# Substitutions in a nanobody against a Campylobacter RelE/ParE family toxin

The target was a Campylobacter toxin of the RelE/ParE family, from a type II toxin-antitoxin system; the sequence used may represent a single domain. Its site comprised a mostly helical surface and an adjoining strand, with hydrophobic side chains lying beside acidic ones.

Target sequence: MNIILTEYFIESLGKIVDFIAKGSEARADKFADDVFAAIQSATFMPKKHRKNEFLGDENARDIIFKGYVITFCIKENELEVLEIFKENLPSFY

Starting nanobody (VHH): QLQLVESGGGLVQAGGSMRLSCAASRNVAIYRLGWHRQAPGKQRELVAKIFVTITSYADSVKGRFTISRDNTKNTVYLQMNSLKVEDTAVYYCAARLYGSSETYWGQGTQVTVSS

In silico complex, binder last:
Amino acid sequence: MNIILTEYFIESLGKIVDFIAKGSEARADKFADDVFAAIQSATFMPKKHRKNEFLGDENARDIIFKGYVITFCIKENELEVLEIFKENLPSFY
Amino acid sequence: QLQLVESGGGLVQAGGSMRLSCAASRNVAIYRLGWHRQAPGKQRELVAKIFVTITSYADSVKGRFTISRDNTKNTVYLQMNSLKVEDTAVYYCAARLYGSSETYWGQGTQVTVSS
């Protein structure tokens, strides 16, 4: 199964990696490794992941990873990675 | 099998500039990418690397060298400015898939800086 990265995912990941790198380039490097490891793991059972309720595509799924959400779309032999973002913590009343 | 082919090396006078290119046979966006160099009688050393959007440089080249990539051309670049005789080496392109320990190397391109 082929992994396809959108420009928006690359930009989104870059912003997160840049933020982490201000504190530690080593942690940013490991974060990128872990993100791509999670994406690679998703190619084995892609429909096991949580449905993305915000997209109208039934083949859209989310990977939940260390407080981040990685959204991908399943195609015939492709896993298209659309974005990554930090999941907001619930606000307290 | 990722294949890497360097080009752009040659002879240049000290203070000059040169741009190296590394053509990859596959999508470079899923790889950590870097340039290494090996001077005669010395061990190969990291010169520059790029992962996602983060660039990192050896202290000896900071401010003079710039690594970049063009994902649409599957190409990695090293812009070398203010070249010194000490920069004389064979320069190698390197790539490592995220989450893997295996590194792919090009065959190298000679850079010779004359005074």
């Amino acid at each position: 199964m082929n992994i396809i990265l959108t420009e928006y995912f690359i930009e989104s990941l870059g912003k997160i990696v840049d933020f982490i790198a201000k504190g530690s380039e080593a942690r940013a490097d490991k974060f990128a490794d872990d993100v791509f490891a999670a994406i690679q793991s998703a190619t084995f059972m892609p429909k096991k992941h949580r449905k993305n309720e915000f997209l109208g595509d039934e083949n859209a799924r989310d990977i939940i990873f260390k407080g981040y959400v990685i959204t991908f779309c399943i195609k015939e032999n492709e896993l298209e990675v659309l974005e990554i973002f930090k999941e907001n913590l619930p606000s307290f009343y | 099998q990722l294949q890497l082919v360097e080009s752009g090396g040659g002879l240049v006078q000290a203070g000059g500039s040169m741009r190296l290119s590394c053509a990859a046979s596959r999508n470079v966006a899923i790889y950590r990418l870097g340039w290494h160099r090996q001077a005669p009688g010395k061990q190969r050393e990291l010169v520059a690397k790029i992962f996602v959007t983060i660039t990192s440089y050896a202290d000896s080249v900071k401010g003079r060298f710039t690594i970049s990539r063009d994902n649409t051309k599957n190409t990695v670049y090293l812009q070398m400015n203010s070249l010194k005789v000490e920069d004389t080496a064979v320069y190698y392109c390197a790539a490592r898939l995220y989450g893997s320990s295996e590194t792919y190397w090009g065959q190298g391109t000679q850079v010779t800086v004359s005074s």

Numbering runs sequentially along each chain and follows no antibody scheme. All structures and outcomes were computed, and none was measured experimentally.

In the starting model, binder I30 (CDR1) rested on target L5, while binder R32 formed salt bridges with target D29 and D33. In CDR2, F51 lay against target A28 and D29, V52 against L13 and V17, T53 against G14, and I54 against V17, D18 and A21. In CDR3, Y98 covered target A32, D33 and F36, and the G99 backbone hydrogen-bonded to D33.

## 1. R32->Q

R32->Q in CDR1 reduced predicted binding relative to the starting design. Arginine had paired with target D29 and D33, and the variant could not be placed reliably. Glutamine can donate hydrogen bonds but is neutral, so loss of charge was the likely cause.

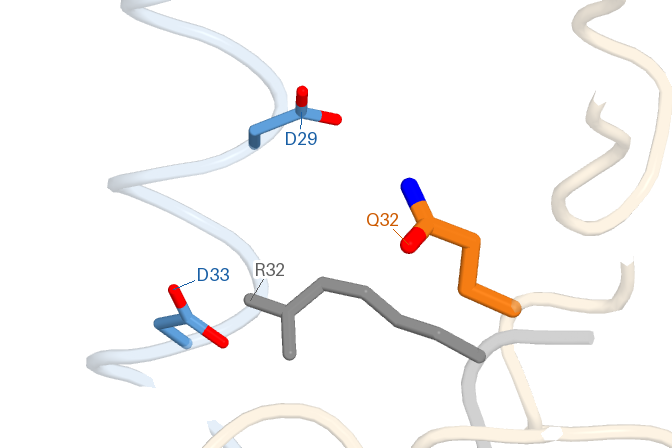
R32->Q, with the old side chain in gray, the new one in orange, and target D29 and D33 in blue. The close-ups each come from a single predicted structure, whose polar contacts are dashed; only those that persist from model to model count as bonds in the text.

## 2. Y98->L

With Y98->L in CDR3, predicted affinity decreased sharply. The tyrosine had covered target A32, D33 and F36, and no dependable binding mode remained without it. The shorter, branched leucine probably could not replace the ring's broad surface.

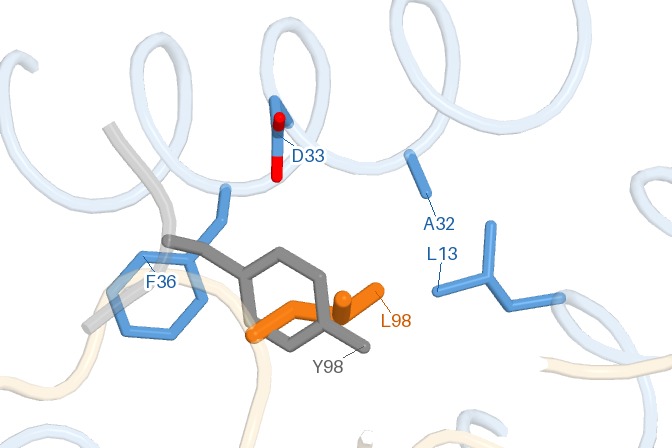
Y98->L with target L13, A32, D33 and F36.

## 3. I30->Y + V52->I

Combining I30->Y + V52->I greatly reduced predicted binding. Binder I30 had contacted target L5, and binder V52 had contacted L13 and V17; the new contacts were uncertain. Both substitutions added bulk and may have crowded this hydrophobic surface, but their effects could not be separated.

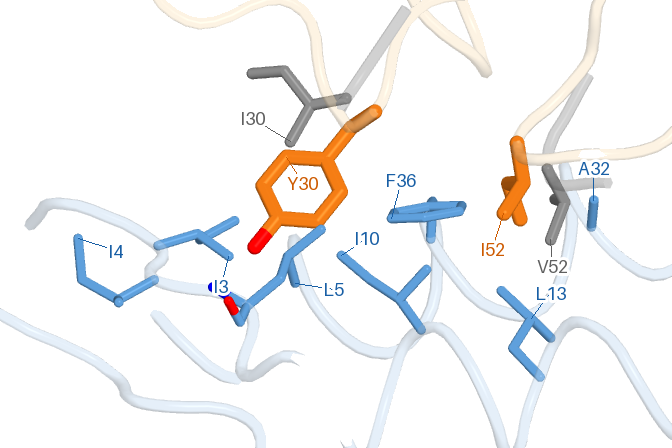
I30->Y + V52->I laid onto the earlier design's pose, with target residues including L5, I10, L13 and F36.

## 4. F51->T + Y98->W

Predicted affinity decreased with F51->T + Y98->W. The pair removed the ring lying on target A28 and D29 and enlarged the one on A32, D33 and F36. The resulting complex was poorly defined, and either change could have been responsible.

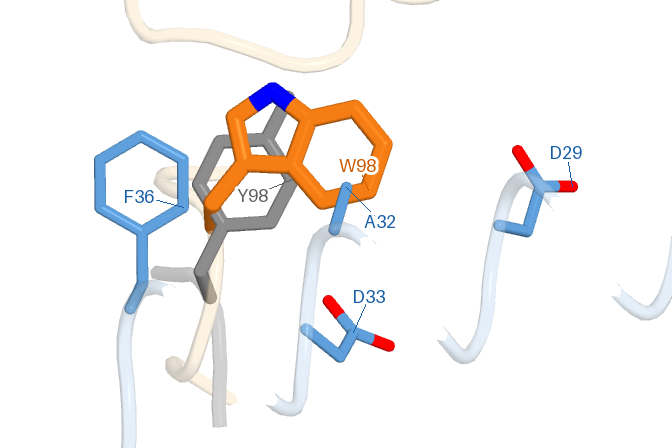
The Y98->W substitution with target D29, A32, D33 and F36.

## 5. R32->H

The R32->H variant showed reduced predicted binding, with no settled orientation on the toxin. Histidine is shorter than arginine and mostly uncharged at neutral pH, which probably made it a poorer partner for target D29 and D33.

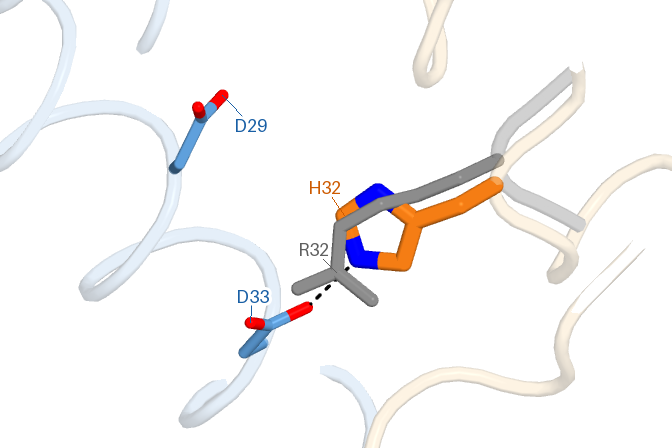
R32->H with target D29 and D33.

## 6. R32->Y

R32->Y caused a large decrease in predicted affinity and left the binding mode unresolved. A bulky neutral ring cannot form arginine's salt bridges to target D29 and D33. Together with glutamine and histidine, it suggested that this acidic patch favored a long, positively charged side chain.

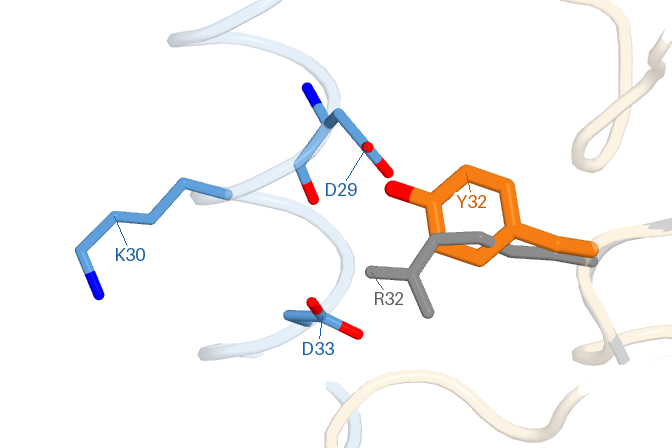
R32->Y superimposed on the earlier design's pose, with target D29, K30 and D33.

## 7. I54->H

I54->H in CDR2 improved predicted binding and was carried forward in the best design so far. Isoleucine had lain against target V17, D18 and A21, whereas histidine contacted A21 and E25 and hydrogen-bonded to the latter. Target E25 also gained a salt bridge from binder K49 and a hydrogen bond from binder S56, although binder T53 lost its hydrogen bond to target D18. A ring capable of both packing and hydrogen bonding appeared to suit this boundary between nonpolar and acidic surface.

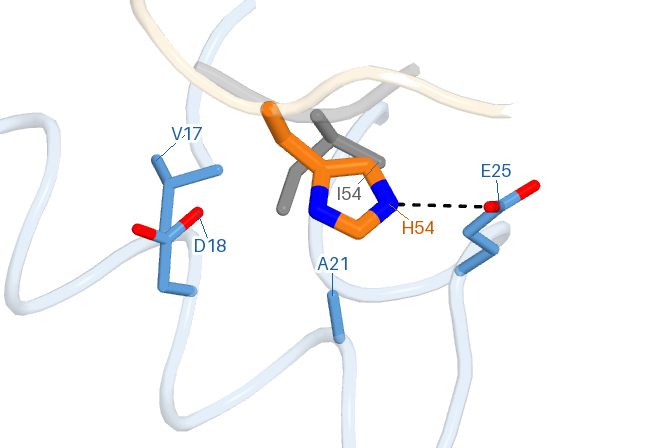
I54->H with target V17, D18, A21 and E25.

## 8. A29->V

Predicted binding was essentially unchanged by A29->V in CDR1, and the substitution was not kept. Alanine had only grazed target L5 and F36. Valine reached target I10, and binder R32 added packing against target D29, without evident benefit.

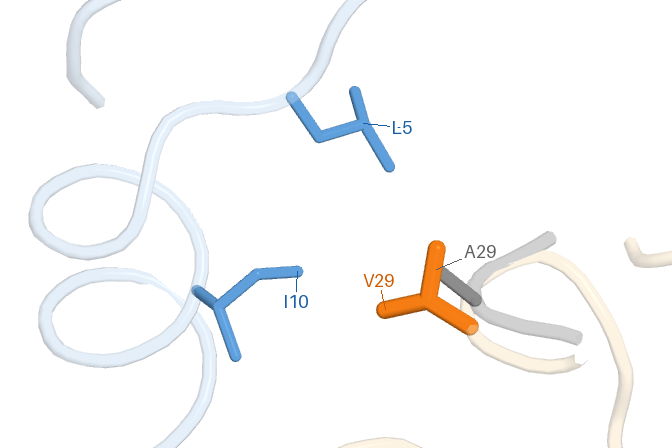
A29->V with target L5 and I10.

## 9. F51->K

After F51->K in CDR2, predicted affinity decreased steeply. Phenylalanine had rested on target V17, A28 and D29, and the lysine variant gave no trustworthy complex. Despite the nearby acidic residues, a charge may have been costly to bury at this partly nonpolar spot.

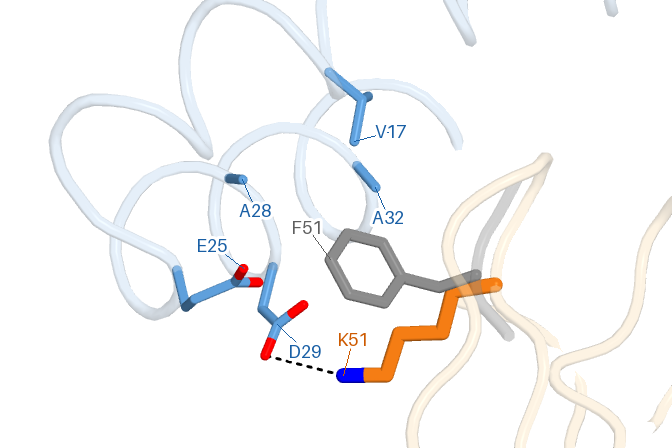
F51->K with target V17, E25, A28, D29 and A32.

## 10. G99->K

G99->K in CDR3 strongly reduced predicted binding. The glycine backbone had hydrogen-bonded to target D33, while contacts for lysine could not be assigned. Glycine takes little room and permits unusual backbone angles, so adding a side chain may have clashed or reshaped the loop.

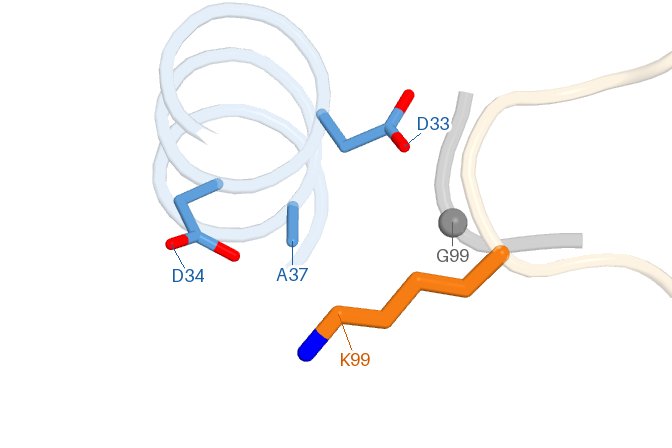
G99->K with target D33, D34 and A37.

## 11. H54->N

H54->N led to a large decrease in predicted affinity, and the nanobody's placement became uncertain. Histidine had contacted target A21 and hydrogen-bonded to E25. Asparagine is also polar, but perhaps lacked the reach and ring surface to do both.

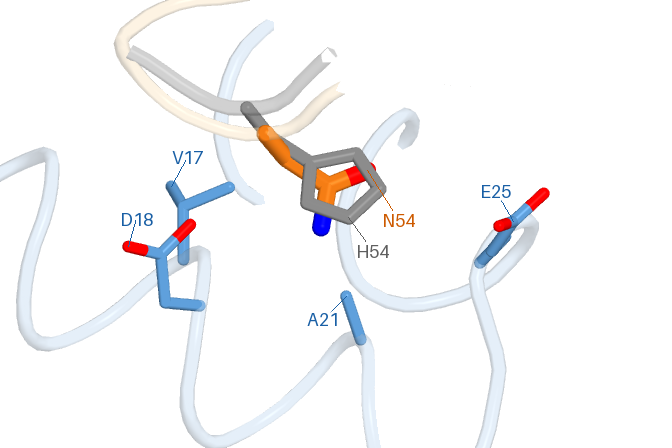
H54->N with target V17, D18, A21 and E25.

## 12. V52->M + T53->Q

The CDR2 pair V52->M + T53->Q greatly reduced predicted binding. The original compact residues had sat against target L13 and G14, respectively, and no reliable arrangement emerged for their replacements. Longer side chains may not have fitted so close to the helix, though neither was tested alone.

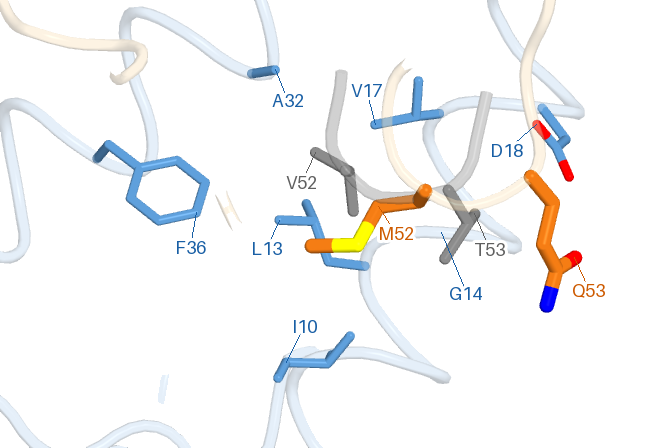
V52->M + T53->Q with target residues including L13, G14, V17 and D18.

## 13. S56->T

S56->T in CDR2 left predicted binding about the same and was not retained. Serine's hydrogen bond to target E25 gave way to a marginal contact, and binder K49 lost its salt bridge to E25. Those two interactions therefore seemed to contribute little.

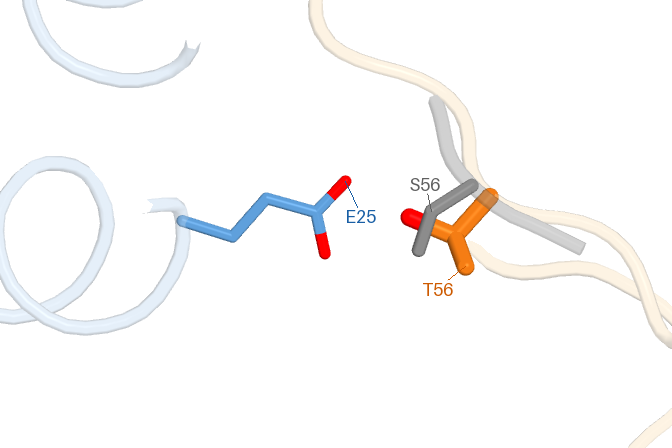
S56->T with target E25.

## 14. F51->V

Predicted affinity increased with F51->V, which joined I54->H in the best design so far. Of phenylalanine's contacts with target V17, A28 and D29, valine kept only D29. However, binder K49 moved its salt bridge from target E25 to D29, binder R32 gained a hydrogen bond to the D29 backbone, and binder V52 reached target G14. A smaller side chain that remained nonpolar may have let its neighbors settle more favorably.

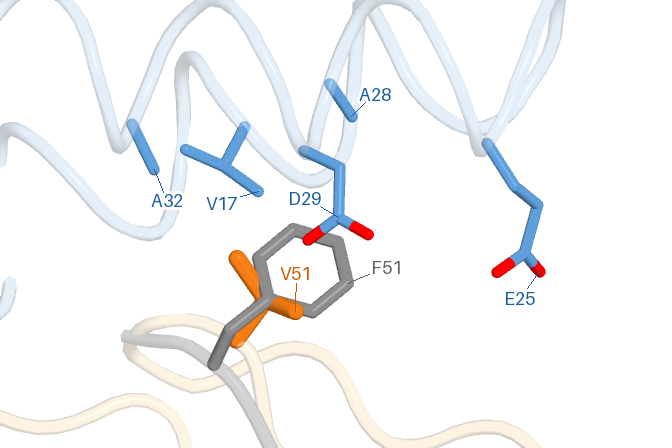
F51->V with target V17, E25, A28, D29 and A32.

## 15. Y98->W

As a single substitution, Y98->W reduced predicted binding. Tyrosine in this background contacted target A32 and F36. Tryptophan added D33, but binder R32 lost its hydrogen bond to the backbone of target D29, suggesting that the larger ring disturbed the adjacent polar contacts.

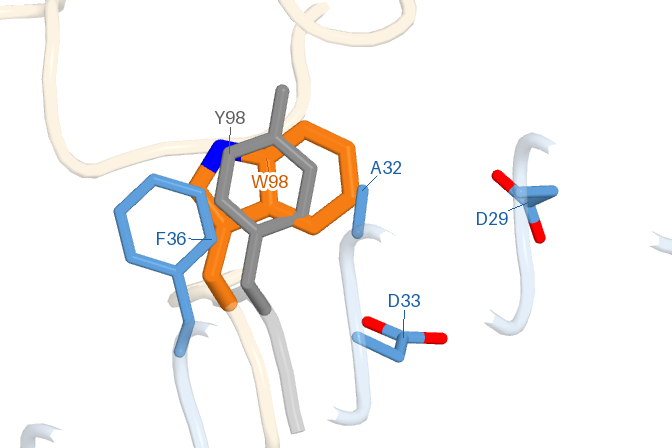
Y98->W with target D29, A32, D33 and F36.

## 16. H54->S

With H54->S, predicted affinity decreased. Histidine by now hydrogen-bonded to both target D18 and E25 and lay against A21. Serine kept only the bond to D18, probably because it was too short to span the two acidic residues.

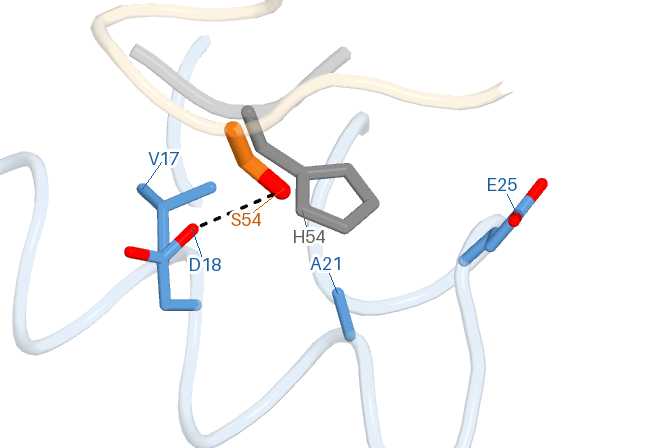
H54->S with target V17, D18, A21 and E25.

## 17. A29->V + I30->L

The CDR1 pair A29->V + I30->L improved predicted binding, and both substitutions were carried forward. Valine, like alanine, only brushed target L5 and I10. Leucine extended the packing at binder position 30 from target L5 alone to I3, L5 and F36, and binder H54 gained contact with target V17. Because A29->V alone had been neutral, albeit in an earlier background, leucine's different branching was the likelier source of the gain.

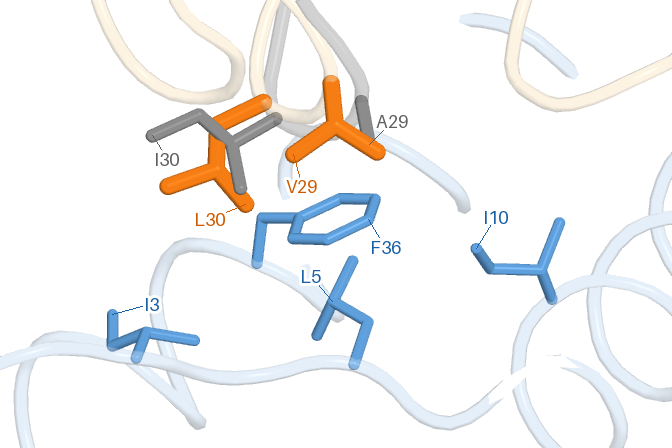
A29->V + I30->L with target I3, L5, I10 and F36.

## 18. V29->F

V29->F decreased predicted affinity. Phenylalanine pressed against target I10, which valine had scarcely reached, and binder V51, V52 and T53 gained contacts with target D29, V17 and G14, respectively. Yet binder L30 lost target F36, and binder H54 lost target V17. The bulky ring may have shifted the nanobody away from more valuable contacts.

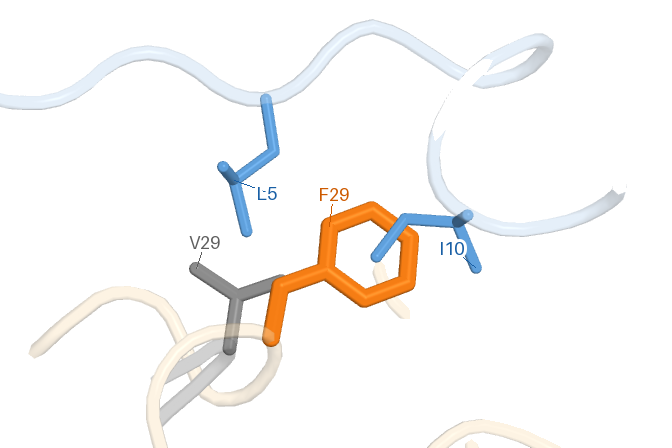
V29->F with target L5 and I10.

## The best design and the target's preferences

Variant 17 was the best overall. It carried A29->V + I30->L + F51->V + I54->H, and its predicted binding was greatly improved over the start.

Final sequence: QLQLVESGGGLVQAGGSMRLSCAASRNVVLYRLGWHRQAPGKQRELVAKIVVTHTSYADSVKGRFTISRDNTKNTVYLQMNSLKVEDTAVYYCAARLYGSSETYWGQGTQVTVSS

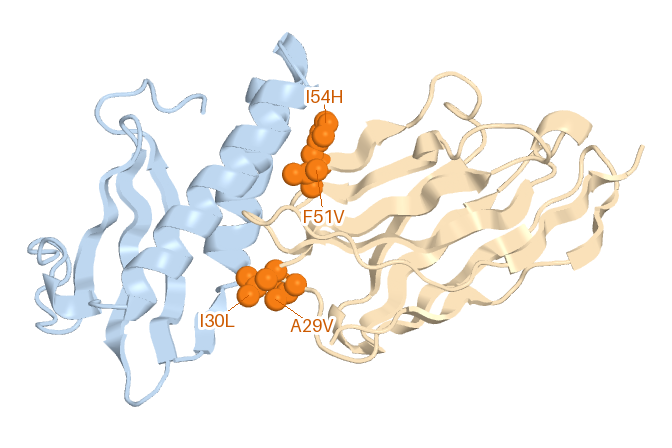
The final complex, with the target in pale blue, the binder in pale orange, and side chains that differ from the start as orange spheres.

On the target's hydrophobic surface, the predictions favored closely fitted side chains: binder L30 against target I3, L5 and F36, binder V52 against L13 and G14, and binder Y98 against A32 and F36. On the acidic surface, they favored arginine at binder position 32, engaging target D29 and D33, and histidine at 54, bridging target D18 and E25 while resting on V17 and A21. Salt bridges from binder K49 to target D29 and from binder R96 to target D33 completed the modelled interface, along with the bond from the binder's G99 backbone to D33. Binder position 51 did best with the small, nonpolar valine, and position 29 accepted alanine or valine.

The predictions disfavored neutral replacements for binder R32, smaller polar residues at 54, leucine or tryptophan at 98, phenylalanine at 29, and paired enlargements at 30 and 52 or at 52 and 53. They also disfavored lysine at 51 or 99, suggesting that even this acidic site rewarded positive charge only where it fitted.